Mutating a minibinder against a DUF4339 domain-containing protein

The starting design is a helical minibinder of 90 residues that lays its first and fourth helices against a DUF4339 domain-containing protein from an Erysipelotrichaceae bacterium. All structures and changes in binding described here are computed by a model, not measured.

Target sequence: MSEYMMNDKTWYYLKNGQKEGPFNESEIIKLIKVGVLEAEDHIWMLDLKDWVLVDNSLFSIYMPVKEENEKN

Starting binder: MPRRFRRLRALMFRMFRKFLPELRREVRENGPSRRFRREIERVRSPEELIRVLERFGGEDLRAFPRRMRRRIRRFARNMRRFLRFLRRRQ

Folding the sequences together gives this model.
């Protein structure tokens, strides 16, 4: 079985025209949680043919809630 | 399945496992139908979750706070897109 580890540094991000990486999954998640990577930024790894918006990725569950709307 | 898709599949399951407990808690607290609650409690895979949400997605989602409805819809959309991507490589 291939060794696909979440610690592998396989991710890159593109923000304000700047490509940064490589990062592992935990590092990407942290960058999203602290707000460095936002919904409109892109992420990518070798398995993907093209960049993906953070908002259109499975990592989007880690985005902080910016709105302070009441429960409705 | 090609090696690169195994990493993406594993990522999908990790995110699914992170989201599912949050969804189950919201279902218990906000009181959608008993049938919807029962189906969500039985979900064991991303595909099962998508099928349940498609079947119950209208009236039952209205029971949730607006923020949670948005999170559910976004997650379901992204998971569905991801499953379709993985399936094309069979």
């Amino acid at each position: 079985m291939s060794e696909y580890m979440m610690n592998d540094k396989t991710w890159y991000y593109l923000k304000n025209g700047q490509k940064e990486g490589p990062f592992n999954e935990s590092e990407i998640i942290k960058l999203i949680k602290v707000g460095v990577l936002e919904a409109e930024d892109h992420i990518w790894m070798l398995d993907l043919k093209d960049w993906v918006l953070v908002d259109n990725s499975l990592f989007s569950i880690y985005m902080p809630v910016k709105e302070e709307n009441e429960k409705n | 399945m090609p090696r690169r898709f195994r990493r993406l599949r594993a990522l999908m399951f990790r995110m699914f496992r992170k989201f599912l407990p949050e969804l189950r808690r919201e279902v218990r607290e906000n009181g959608p139908s008993r049938r919807f609650r029962r189906e969500i409690e039985r979900v064991r895979s991303p595909e099962e979750l998508i099928r349940v949400l498609e079947r119950f997605g209208g009236e039952d989602l209205r029971a949730f706070p607006r923020r949670m409805r948005r999170r559910i819809r976004r997650f379901a959309r992204n998971m569905r897109r991801f499953l379709r991507f993985l399936r094309r490589r069979q």

The middle of the interface is hydrophobic. Binder L11, M12, M15, F75, M79 and F82 cover a patch formed by target W11, L58, F59, I61 and Y62. Around it, binder R7 forms a salt bridge with target D47, R14 with target E25, and R74 and R77 with target D55, while binder N78 hydrogen-bonds to the target backbone. Each mutant is made from the best design so far, called the incumbent, and compared with it. Mutations always refer to the binder.

R77H changes an arginine in helix 4 that forms both a salt bridge and a backbone hydrogen bond with target D55. Once histidine is in place, the binder is predicted to hold the target more loosely, and the starting design stays. The histidine cannot be placed with confidence, so its contacts are unknown. Being shorter and mostly uncharged, it is probably a poor partner for the aspartate.

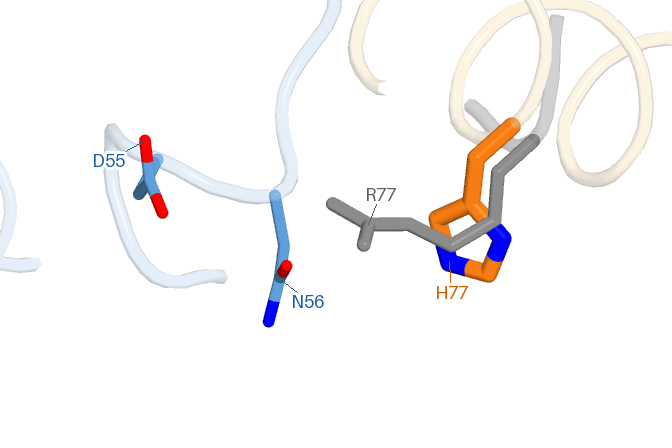
R77H beside target D55 and N56, with the old side chain in gray, the new one in orange and target residues in blue. In every panel, a dashed line is a polar contact in that particular model; some don't hold up in repeat predictions, and the text doesn't count them.

L11F alters a leucine in helix 1 that rests on target W11 and F59. It appears to improve predicted binding, and this mutant becomes the incumbent. The phenylalanine keeps both contacts and also reaches target E25 and L58. The larger ring likely fills this partly aromatic patch more completely.

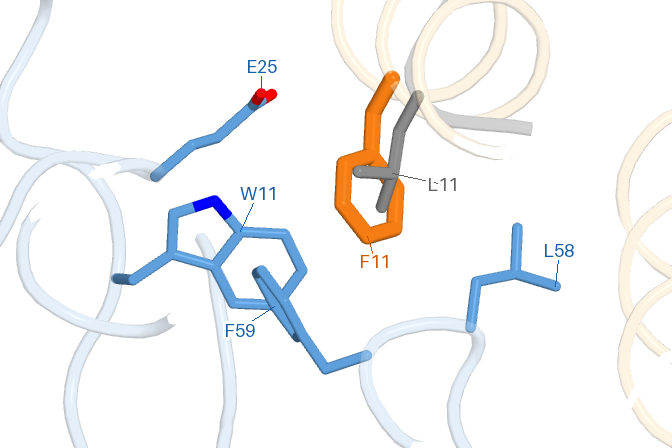
L11F among target W11, E25, L58 and F59.

R67K replaces a helix 4 arginine lying against target V65. Modelled binding is about the same as the incumbent's, so R67 stays. Lysine also lies against V65, though binder R74 loses its contact with target M63. Either long side chain can presumably offer the valine a similar stretch of hydrocarbon.

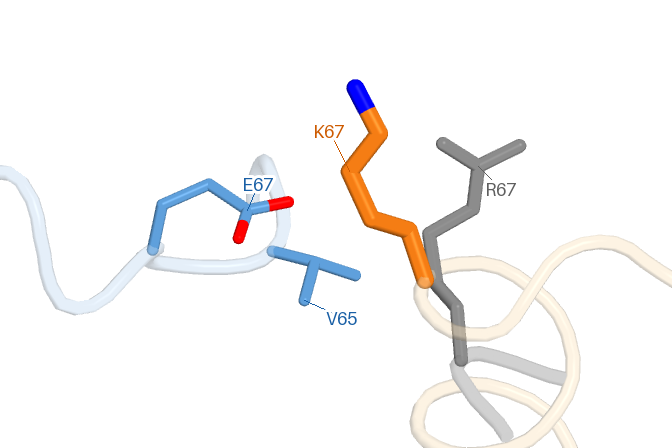
R67K near target V65 and E67.

F85Y adds a hydroxyl to a helix 4 ring that only grazes target D47 and L48. Carrying it, the design is expected to be a stronger binder, and the mutation is kept. The tyrosine settles against target L48 and hydrogen-bonds to the backbone of K49. The hydroxyl seems to turn a marginal contact into an anchor on this target loop.

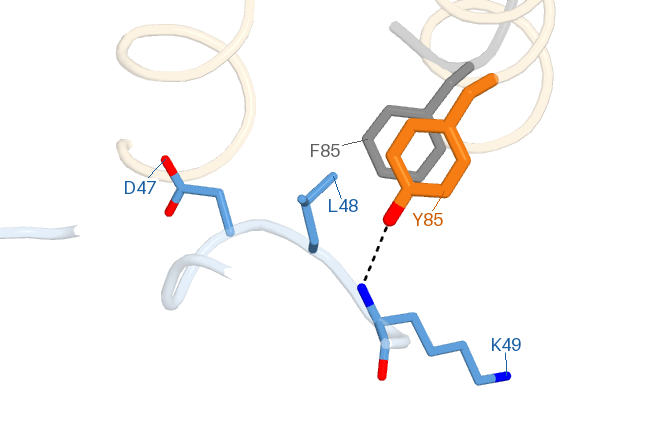
F85Y with target D47, L48 and K49.

K18V changes a helix 1 lysine that, in the incumbent, just brushes target I29 and Y62. With valine there, computed binding is tighter, and the mutant takes over as incumbent. V18 sits against target I61 and Y62. Elsewhere, binder M15 gains contact with target I61, binder R71 with target V65, and binder R70 with the backbone of target K66. A compact nonpolar group probably suits this hydrophobic edge better than a flexible, charged one.

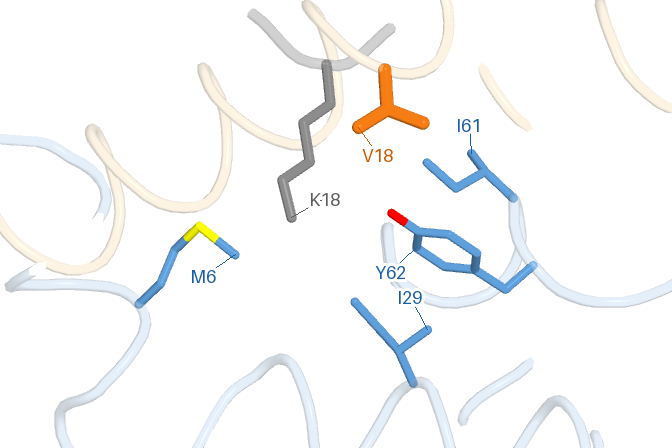
K18V with target M6, I29, I61 and Y62.

R14K alters a helix 1 arginine that pairs with target E25, leans on M6 and hydrogen-bonds to the backbone of S2. The mutation appears to impair predicted binding severely and is dropped. Lysine keeps the salt bridge and touches target M5 and M6, but the bond to S2 is gone. Positive charge alone is apparently not enough, and the reach and broad hydrogen-bonding head of arginine may be what count.

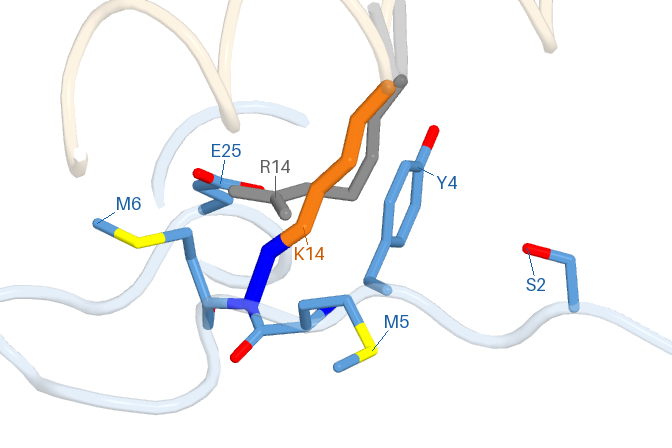
R14K with target S2, Y4, M5, M6 and E25.

R14T/R70Q changes that same arginine together with one in helix 4 that contacts target V65 and the backbone of K66. For this pair, the prediction is much looser binding, and the incumbent stands. Q70 preserves the old contacts, whereas T14 gives up target E25 to touch Y4 and M5, bonding to the Y4 backbone. Binder L8, V18 and R71 also lose contacts. Position 14 is the likelier cause, given R14K, but the two mutations are not separated.

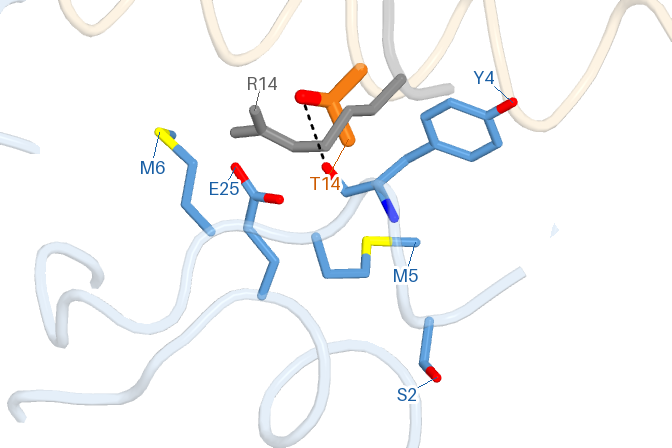
R14T with target S2, Y4, M5, M6 and E25.

F19A removes a helix 1 ring that has only glancing contact with target I61. With alanine, the design is predicted to be a far weaker binder, so F19 stays. A19 makes no lasting target contact, and binder M15 and V18 both come away from target I61. The ring's own contact hardly explains so large a loss. It may instead brace the neighboring side chains that do meet the target.

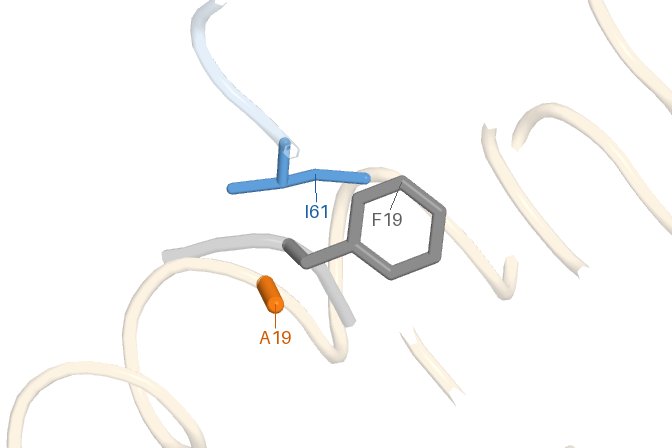
F19A near target I61.

N78Q lengthens a helix 4 asparagine that nestles against target N56 and S57 and hydrogen-bonds to S60 and the backbone of D55 and S57. Once glutamine is substituted, modelled binding is far looser, and the mutant is set aside. Q78 bonds to target N56 and touches N56, S57 and L58, but the original hydrogen bonds are all lost. Backbone partners have little freedom to adjust, so one extra methylene likely puts the amide out of register.

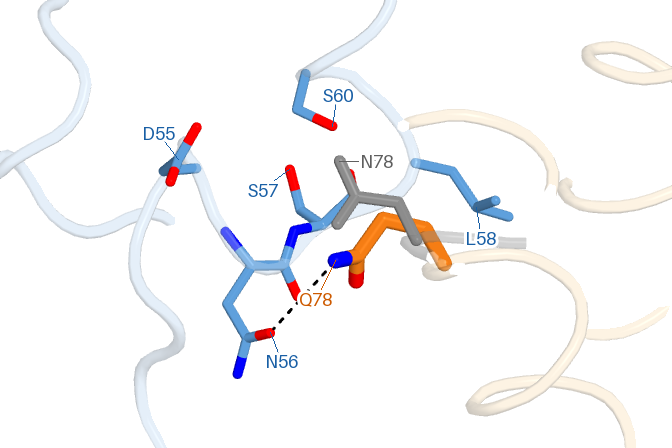
N78Q with target D55, N56, S57, L58 and S60.

R66L replaces a helix 4 arginine that scarcely reaches target E68. It appears to have little effect on computed binding and is not carried forward. Leucine finds no stable partner on the target, which suggests that the old contact contributes little despite the opposite charges.

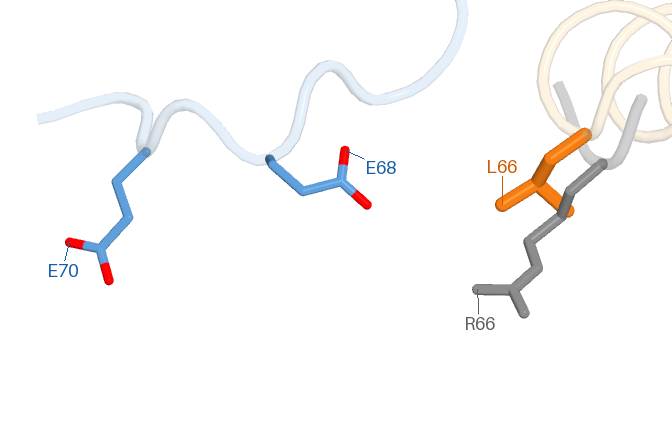
R66L near target E68 and E70.

R17E/R89N changes a helix 1 arginine with no persistent target contact and a helix 4 arginine that skims target K49. Here the prediction is tighter binding, and both mutations enter the incumbent. E17 still has no regular partner, but N89 hydrogen-bonds to target K49. Binder Y85 now also leans on K49, and binder L8 gains a backbone hydrogen bond to target D47. Replacing a positive charge beside a lysine with a neutral amide plausibly helps, as might the lower overall charge, but neither mutation is tested alone.

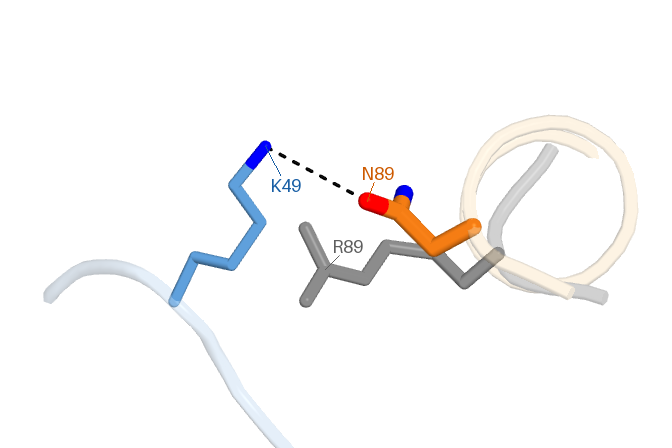
R89N beside target K49.

F75I alters a helix 4 ring that covers target L58 and I61. Carrying isoleucine, the design is expected to be a weaker binder, and F75 is retained. I75 reaches only I61, and binder V18 loses its own contact with that residue. The smaller, branched side chain probably cannot span this face of the target helix.

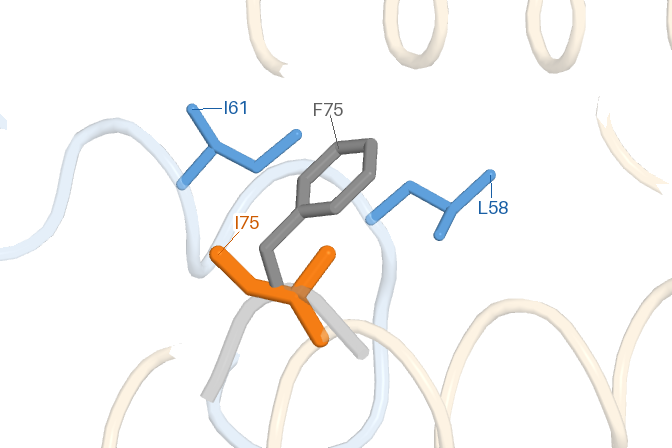
F75I with target L58 and I61.

F82Q puts a polar side chain in place of a helix 4 ring that touches target L48, S57 and L58. With this change, the binder is predicted to bind much as before, and the incumbent is unchanged. Q82 keeps only the contact with L58. The contacts do not explain why the loss is tolerated, a reminder that touching several residues need not make a side chain essential.

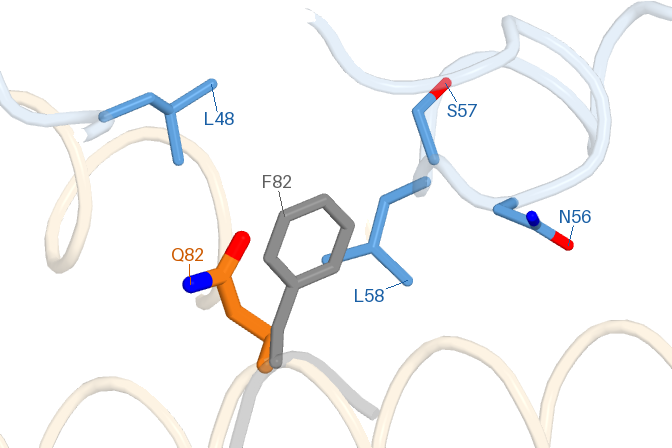
F82Q with target L48, N56, S57 and L58.

M15N/M79Q exchanges two methionines for amides: M15 in helix 1 lies on target L58 and I61, and M79 in helix 4 on target L58. The pair appears to impair modelled binding and is dropped. Both new residues keep those contacts, and N15 adds a hydrogen bond to the L58 backbone. Burying polar groups against a hydrophobic patch likely costs more than that bond returns, though each mutation's share is unknown.

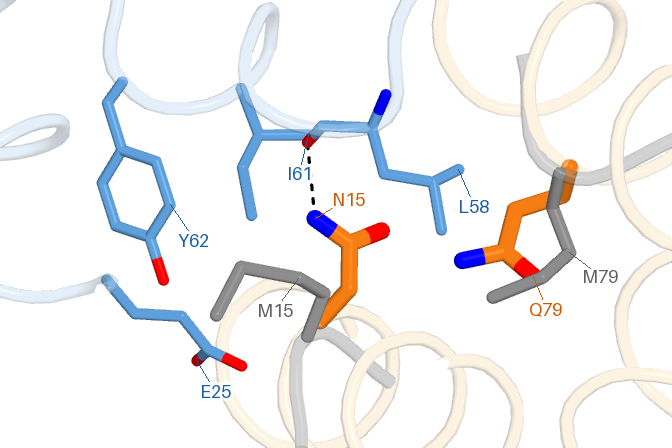
M15N/M79Q with target E25, L58, I61 and Y62.

F11L restores the original leucine where the ring now contacts target W11, E25, L58 and F59. For this reversion, computed binding is looser, so F11 stays. Leucine keeps the other contacts but loses target L58. This agrees with L11F in a different background and supports the idea that the ring's extra reach matters.

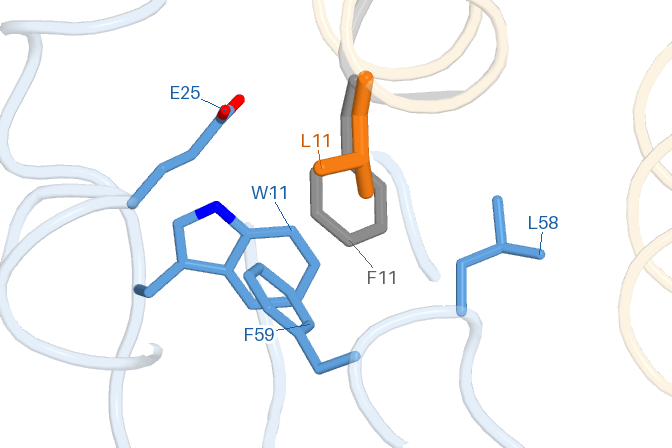
F11L among target W11, E25, L58 and F59.

R6K changes an arginine near the start of helix 1 that lightly touches target M5 and D47. Carrying lysine, the binder is predicted to be little different from the incumbent, which keeps R6. K6 rests on target M5, and binder R67 gains a salt bridge with target E67. These peripheral contacts may be too exposed or mobile to add much.

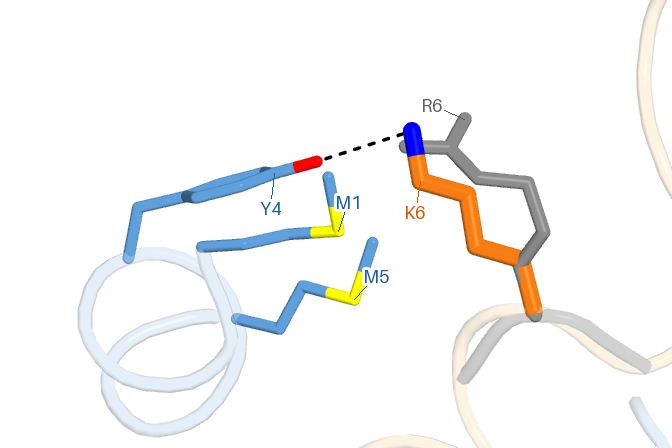
R6K near target M1, Y4 and M5.

V18F enlarges the helix 1 valine, which in the incumbent sits on target I61. Once the ring is introduced, predicted binding is looser, and valine is kept. F18 contacts target I61 and Y62, but binder R70 and R71 lose their packing against target V65, and binder R74 loses its bond to the backbone of target S60. The bulk may nudge the target away from helix 4. Taken with K18V, this suggests a position suited to a small hydrophobic residue.

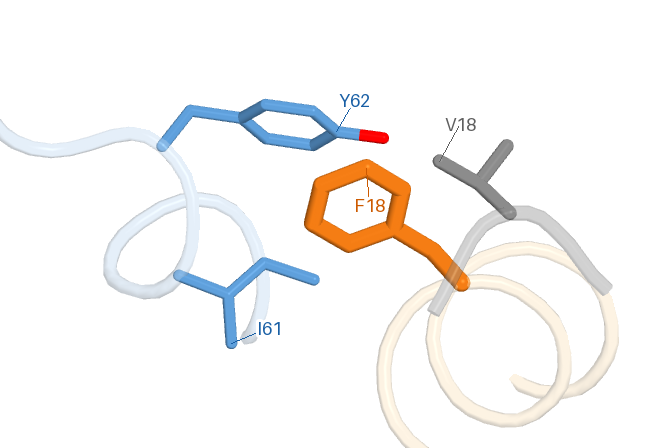
V18F with target I61 and Y62.

R14L/R74I replaces an arginine on each interface helix. Binder R14 currently contacts target M6 and E25, while binder R74 pairs with target D55 and hydrogen-bonds to the backbone of S60, M63 and P64. The combination appears to impair computed binding greatly and is rejected. Neither new side chain holds a target contact, and the binder shifts its pose. Losing polar anchors on both sides of the hydrophobic patch probably unseats it, although the effect of R74I alone is unknown.

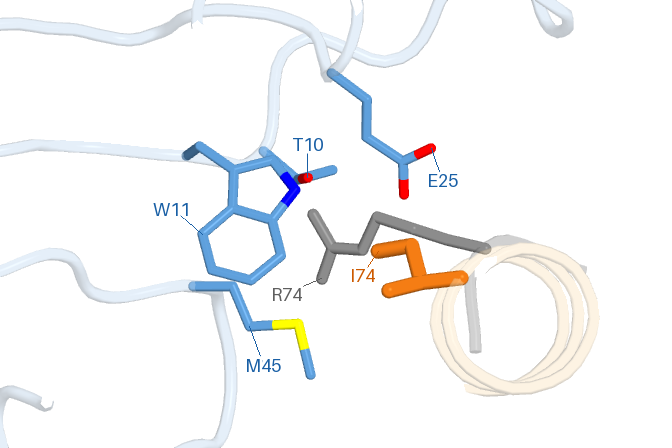
R74I, with the old binder overlaid on the new pose and target T10, W11, E25 and M45 drawn.

M15W/R66Y changes the methionine lying on target L58 and I61 and the arginine that grazes target E68 and N72. The prediction for this mutant is much looser binding, and the incumbent stands. W15 spreads over target I29, L58, F59, I61 and Y62, and Y66 meets target V65 and E70. However, binder F5, L8 and V18 lose contact with target D47, M45 and I61, respectively. Tryptophan may be too large for the middle of the interface. The tolerance of R66L points toward position 15, but does not clear tyrosine at 66.

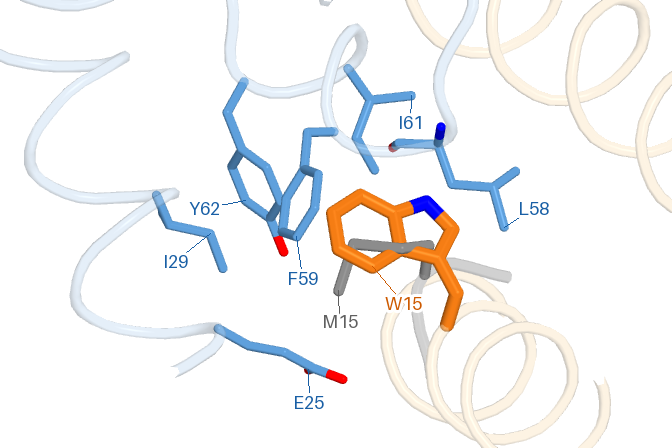
M15W with target E25, I29, L58, F59, I61 and Y62.

The best design overall carries L11F/R17E/K18V/F85Y/R89N. It is predicted to bind far better than the starting design, and its interface is modelled with confidence.

Final binder: MPRRFRRLRAFMFRMFEVFLPELRREVRENGPSRRFRREIERVRSPEELIRVLERFGGEDLRAFPRRMRRRIRRFARNMRRFLRYLRRNQ

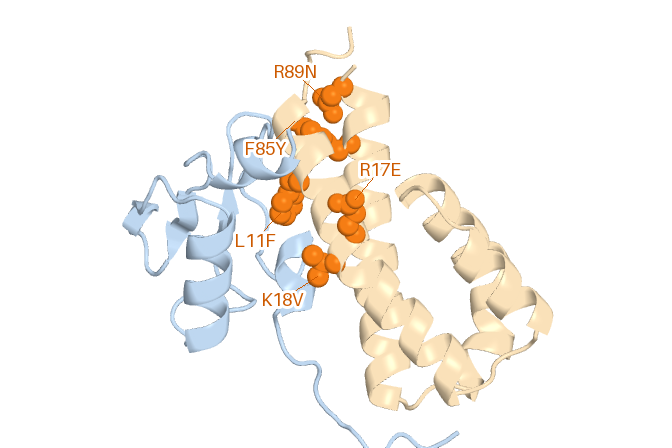
The final complex, with the target in pale blue, the binder in pale orange and the side chains that differ from the start as orange spheres.

Against this target, the predictions favor a closely fitted hydrophobic center over target W11, L58, F59 and I61. On the binder, that means phenylalanine at 11 and 75, a small valine at 18, and F19 as a probable support. Methionines at 15 and 79 are also favored, though that evidence comes from paired mutations.

Around the center, the predictions favor polar side chains of particular shapes. Binder R14 faces target E25, binder R74 and R77 face target D55, and binder N78 fits the adjoining target backbone. At the target loop from D47 to K49, tyrosine is preferred at binder position 85, and N89 is favored in company with E17. Binder positions 6, 66, 67 and 82 tolerate the single substitutions tried, without predicted gain.

The changes to avoid, by these predictions, are shrinking the binder's rings at 11, 19 and 75, putting bulky or polar groups into the hydrophobic center around 15 and 18, and replacing the polar anchors, where even lysine at 14 or glutamine at 78 carries a large modelled cost.